# Side-chain edits in a minibinder against proteasome assembly chaperone 4

The binder covered a largely hydrophobic surface of β-strands, bordered by loops, on an anthozoan proteasome assembly chaperone 4. The starting design had 87 residues and met this surface mainly through helix 1, with further contacts from a loop and helix 3.

Target sequence: MENERQSNGETALSINGKVPVPAECKFTLHTFSDTLLDQKVHFQILKMTDSLYVWIGTSPEMDALAVAMCTKYDPVPSVVNLIGSKADLSSTTLAQRLAKKTNKQCFVSYNIPTENMLLGLVEQRINQEIKEKPQLF

Starting binder sequence: SSKLWEKIDAIVLLGGAFALAIKLYLKSKGKSLSDLEEFKNSEYYKEYEKIINEVKKLFKEDDFKKAKEIAEKEMEKLEEDLEASKN

Predicted structure:
């Protein structure tokens, strides 16, 4: 009876080789920054299962969050504002556009004051990153 | 420098965990995006709220590395829960 050797040693020994790290790689965090109108803007792209979370800010805050996704019945993605003032359309607008561009569910947290007038430049910079590194979206 | 980035990473990973909690809520309750106003009354939001409060305490102690680790662990748990719910 040699079957008992196969099941004891090898199964037990492989546990430490299986790092409690993300061996499944269920998400990745892509971080970059750029200077837009003399302001340093930080970007973080969190690629998750079938969805994206895009955070944009100049400081470590999360004052806003919106989610958008494409539906089969409407060329305009559905969007919901989850955090922040409904009067501030920055996160909802960017979420809709990114969901349409990527055909993914997109969460967007845009944390730059609207008076800084950076939203269009931020969108252009994200579109550039999608073009240059599509595997991270 | 690196402490600032760990704080930003923690905040973003918490946002990711919030996003995954929303996805899990929608799937497990059979709800659509239009039903998200009620998410804050769900057990998924209440669990997320506990994580947020723990991270806020660590932020006050400037322990951004541990805050990031807690957010990463919550992301991993929620991704596993989502994967299990696909079947």

All structures and outcomes described here were computed, and none was checked by experiment. Each variant was made from, and compared with, the baseline, meaning the best design up to that point. Edited residues always belong to the binder.

(1) Leu36Gln replaced a loop leucine that rested against target Val80. Predicted affinity fell sharply. The glutamine hydrogen-bonded to the backbone of target Asn81 and touched target Leu82, while binder Leu13 lost target Leu46. The polar contact was probably poor compensation for hydrophobic packing.

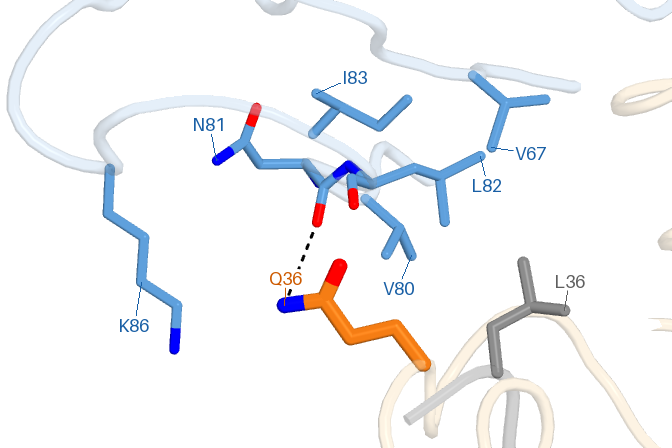
Leu36Gln near target Val80, Asn81 and Leu82, with the old side chain gray, the new one orange and target residues blue. Only one of the repeated predictions is pictured each time, with dashes for its possible hydrogen bonds; some don't hold up in repeat predictions, and the text doesn't count them.

(2) Ile11Ala and Ala19Met were combined in helix 1, where Ile11 touched target Pro60 and Glu61, and Ala19 touched target Phe107. The variant was a far poorer predicted binder and could not be placed reliably on the target. Lost packing at position 11 or crowding at 19 may have been responsible.

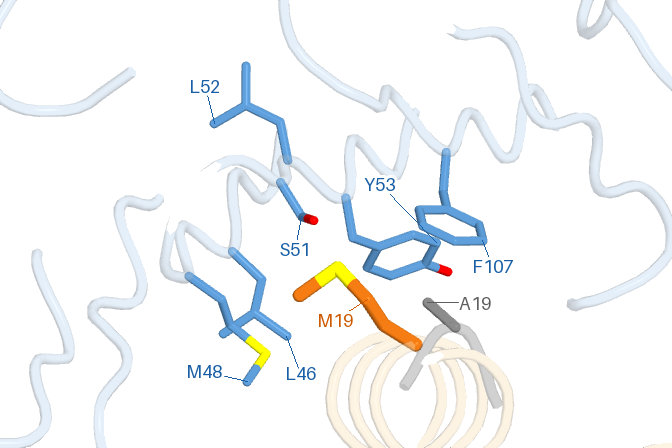
Ala19Met beside target Met48, Tyr53 and Phe107.

(3) Leu13Val shortened a helix 1 residue lying against target Phe27 and Leu46, and Leu36Gln again replaced the partner of target Val80. The pair was predicted to be harmful, though less so than Leu36Gln alone. Val13 made no lasting contact, and Gln36 again bonded to the backbone of target Asn81. The glutamine could account for the loss by itself.

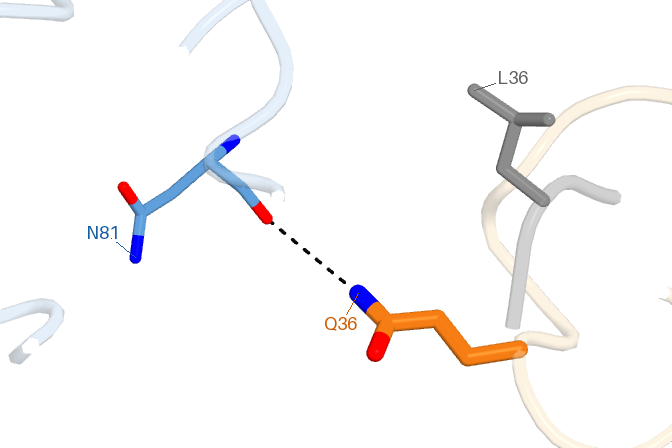
Leu36Gln near target Asn81, with the old binder superimposed on the new pose.

(4) Ala19Ile enlarged the residue beside target Phe107, while Glu79Asp shortened a helix 3 residue that touched target Lys26 and hydrogen-bonded to target Thr49. This variant was predicted to bind better and became the baseline. Ile19 reached target Met48, Tyr53 and Phe107, whereas Asp79 kept only target Lys26. Fuller hydrophobic packing at position 19 was the likelier cause, although neither edit was tried alone.

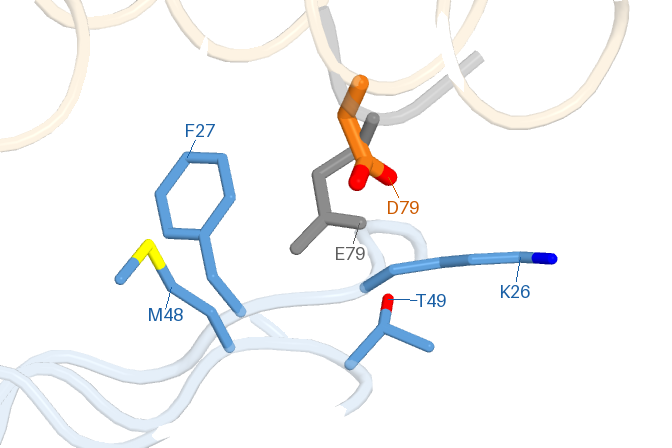
Glu79Asp beside target Lys26 and Thr49.

(5) Glu72Asp trimmed a helix 3 side chain that leaned on target Phe27. The result was a predicted loss. Asp72 had no stable partner on the target, the binder shifted, and the salt bridge from binder Lys86 to target Asp50 disappeared. The longer side chain may have helped steady this baseline's pose.

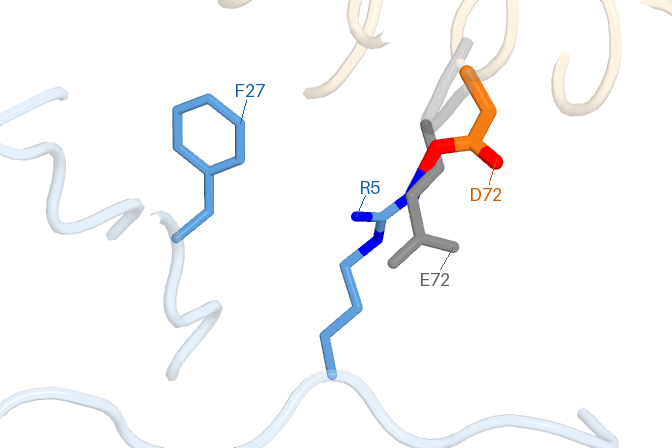
Glu72Asp with target Arg5 and Phe27.

(6) Leu13Tyr and Gly15Gln altered helix 1, where Leu13 now touched target Leu29 and Gly15 only grazed target Tyr53 and Met62. Predicted affinity rose, and both edits were kept. Tyr13 contacted target Phe27 and Leu29. Gln15 lay against target Tyr53 and Met62, hydrogen-bonding to the target's Tyr53, Ser109 and Met62 backbone. It plausibly filled a gap while satisfying polar groups, but its contribution was not isolated.

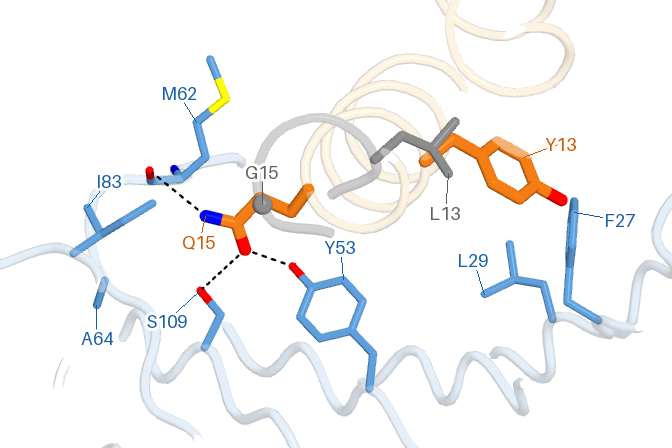
Gly15Gln and Leu13Tyr among target Phe27, Leu29, Tyr53, Met62 and Ser109.

(7) Glu80Leu changed a helix 3 residue with no persistent target contact. The edit was predicted to be helpful and was carried forward. Leu80 had no such contact either, so direct packing did not explain the gain. The effect may have been indirect, as binder Asp79 gained target Phe27 and binder Glu83 hydrogen-bonded to target Thr49.

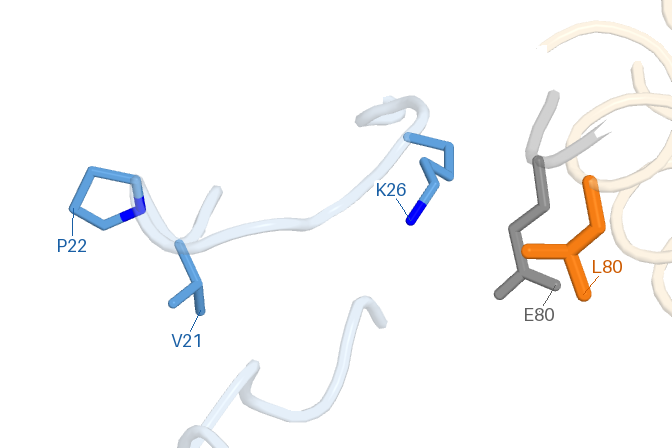
Glu80Leu with target Val21, Pro22 and Lys26.

(8) Phe18Ser and Ile19Val reduced two helix 1 residues, the first touching target Leu65 and Ile83, the second target Met48, Tyr53 and Phe107. A large predicted loss followed. Ser18 did not engage the target, and Val19 no longer reached target Tyr53. Hydrophobic bulk appeared to matter at one or both positions.

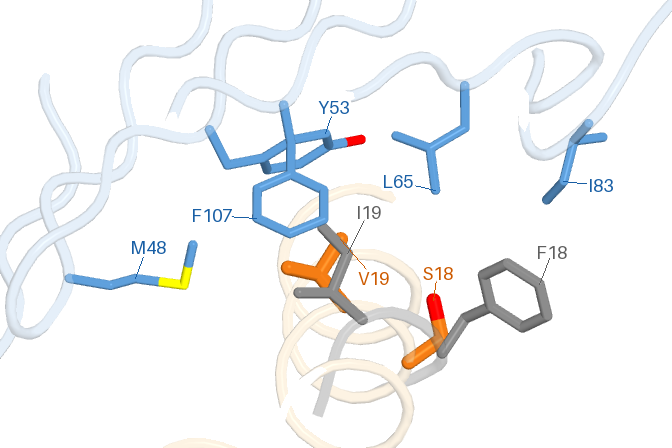
Ile19Val and Phe18Ser near target Tyr53, Leu65, Ile83 and Phe107.

(9) Ile11Lys put a charge where isoleucine lay along target Pro60, Glu61 and Met62. The variant was predicted to bind far worse. Lys11 retained only target Met62, and binder Trp5, Lys7 and Ile8 also lost contacts. In line with variant 2, this target loop seemed to favor a substantial nonpolar partner.

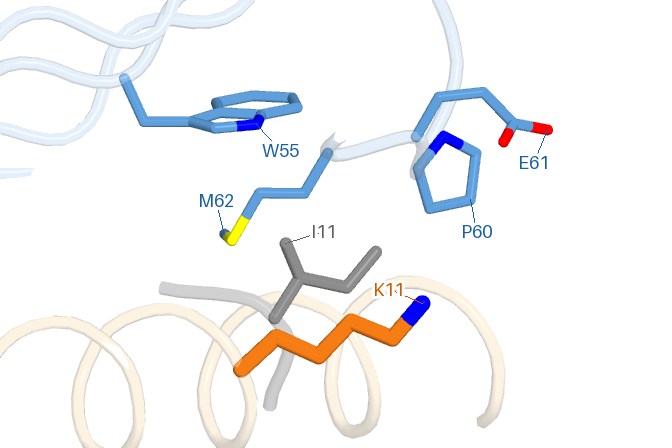
Ile11Lys beside target Pro60, Glu61 and Met62.

(10) Leu20Ile moved the branch point of a helix 1 side chain touching target Met48. Predicted affinity fell. Ile20 still touched that methionine, and the contacts offered no clear explanation. Branching nearer the backbone may have suited the helix less well here.

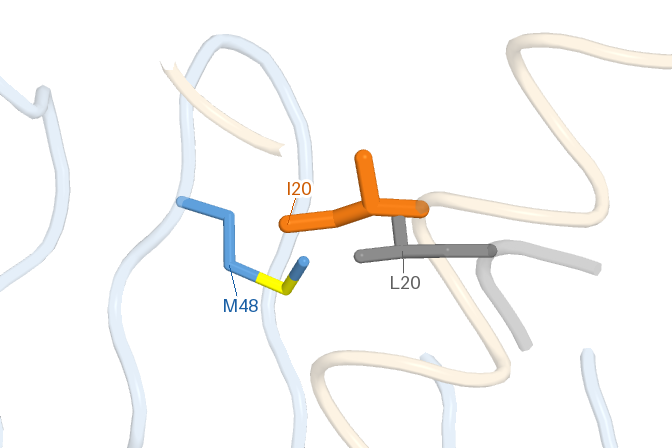
Leu20Ile next to target Met48.

(11) Ile8Ala cut back a helix 1 residue nestled among target His42, Gln44, Trp55 and Pro60. It was predicted to be harmful. Ala8 made only a backbone hydrogen bond to target Gln44, which lost its bond to binder Asp9. The methyl group probably left this site underfilled.

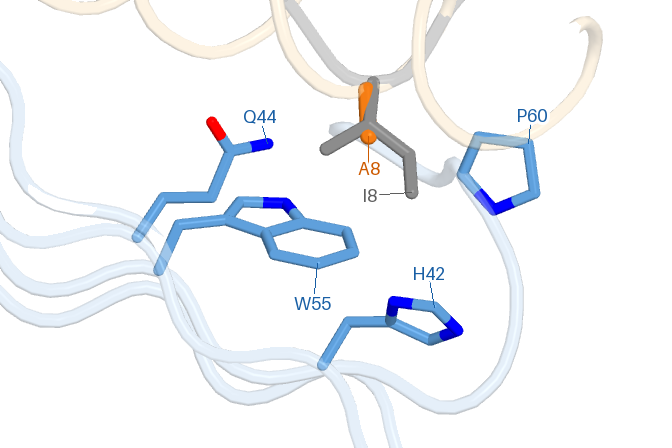
Ile8Ala among target His42, Gln44, Trp55 and Pro60.

(12) Trp5Thr and Lys23Gln were paired in helix 1. Trp5 had covered target Thr31, Phe32 and Ser33, while Lys23 hydrogen-bonded to target Ser51 and touched target Phe107. The pair was predicted to be harmless but was not adopted. Thr5 lost contact, and Gln23 bonded to target Gln105. Either the old contacts mattered little or the edits offset each other.

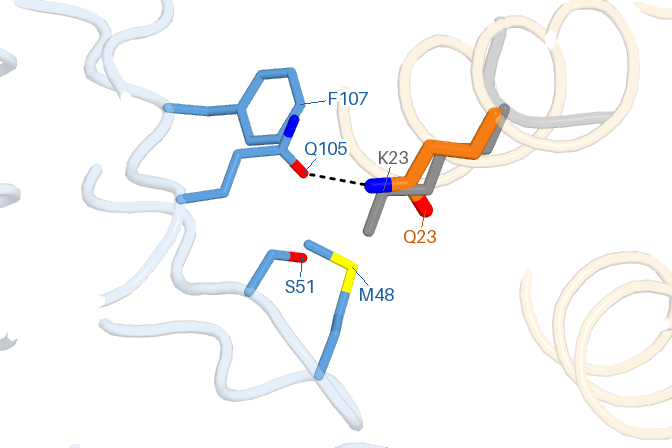
Lys23Gln near target Ser51, Gln105 and Phe107.

(13) Asp9Ser removed the charge from a helix 1 residue hydrogen-bonded to target Gln44. Predicted affinity was essentially unchanged, and the baseline stood. Ser9 bonded to the same partner, suggesting that a small neutral polar group sufficed.

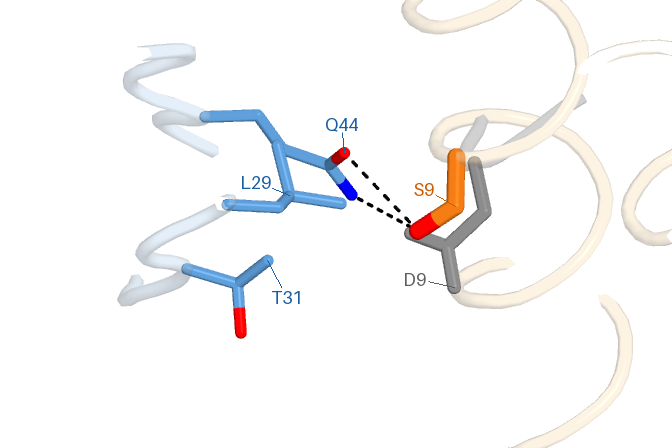
Asp9Ser beside target Leu29, Thr31 and Gln44.

(14) Tyr13Phe took the hydroxyl off the ring contacting target Phe27 and Leu29. The variant was predicted to bind about equally well and was not kept. Of those partners, Phe13 held only Leu29, so both the hydroxyl and the other contact appeared dispensable.

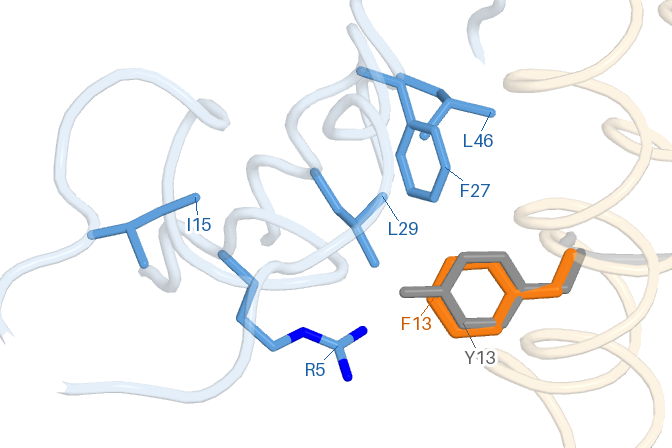
Tyr13Phe near target Phe27, Leu29 and Leu46.

(15) Gln15Asn shortened the residue bonded to target Tyr53, Ser109 and Met62, and Phe18Leu replaced the ring against target Leu65 and Ile83. This was a much poorer predicted binder. Asn15 kept only the hydrogen bond to target Tyr53, while Leu18 exchanged target Ile83 for Leu82. Glutamine's reach, phenylalanine's bulk or both were probably needed.

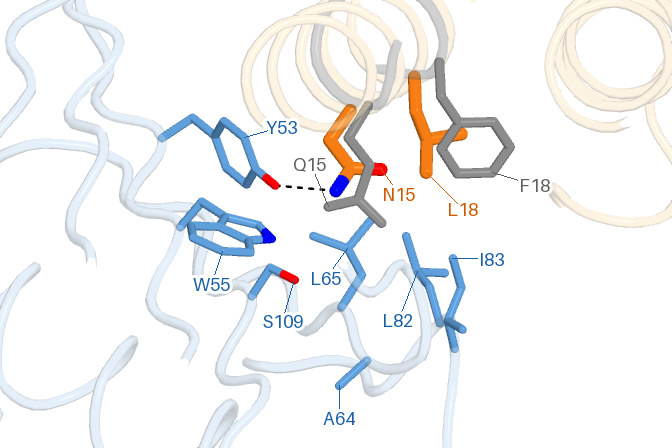
Gln15Asn and Phe18Leu among target Tyr53, Leu65, Leu82, Ile83 and Ser109.

(16) Leu33Phe enlarged a loop residue on target Val67 and Met69, and Glu72Ile replaced one that by now had no stable target contact. Together they were predicted to be neutral, leaving the baseline in place. Phe33 added target Leu82, Gln105 and Phe107, and Ile72 brushed target Phe27. Why the broader contact brought no gain was unclear.

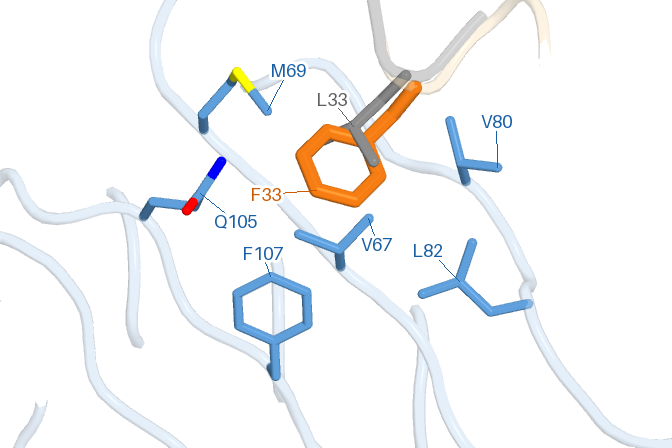
Leu33Phe beside target Val67, Met69, Leu82, Gln105 and Phe107.

The best design was variant 7, which carried Leu13Tyr, Gly15Gln, Ala19Ile, Glu79Asp and Glu80Leu. It was predicted to bind far better than the starting design, and its interface was modelled with confidence.

Final binder sequence: SSKLWEKIDAIVYLQGAFILAIKLYLKSKGKSLSDLEEFKNSEYYKEYEKIINEVKKLFKEDDFKKAKEIAEKEMEKLDLDLEASKN

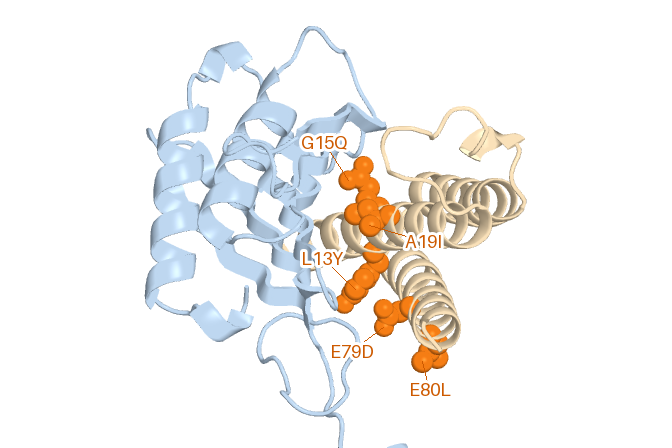
The final complex, with the target pale blue, the binder pale orange and side chains that differ from the start as orange spheres.

The predictions favored a helix that covers the target's strands and adjoining loop with well-fitted hydrophobic side chains. Single edits supported binder Ile8 against target Trp55 and Pro60, Ile11 along target Pro60 to Met62, and leucine over isoleucine at binder position 20. Paired edits pointed, less directly, to binder Phe18 against target Leu65 and Ile83, Ile19 against target Met48, Tyr53 and Phe107, and Gln15 as a polar residue long enough to bond to both target Tyr53 and Ser109.

Elsewhere on the binder, position 13 accepted tyrosine or phenylalanine, position 9 accepted aspartate or serine, and positions 5, 23 and 33 tolerated the paired edits tried. Leucine was favored over glutamate at position 80, for uncertain reasons. The predictions argued against shrinking the central hydrophobic residues, placing lysine at position 11, or exchanging the loop's Leu36 for a polar glutamine.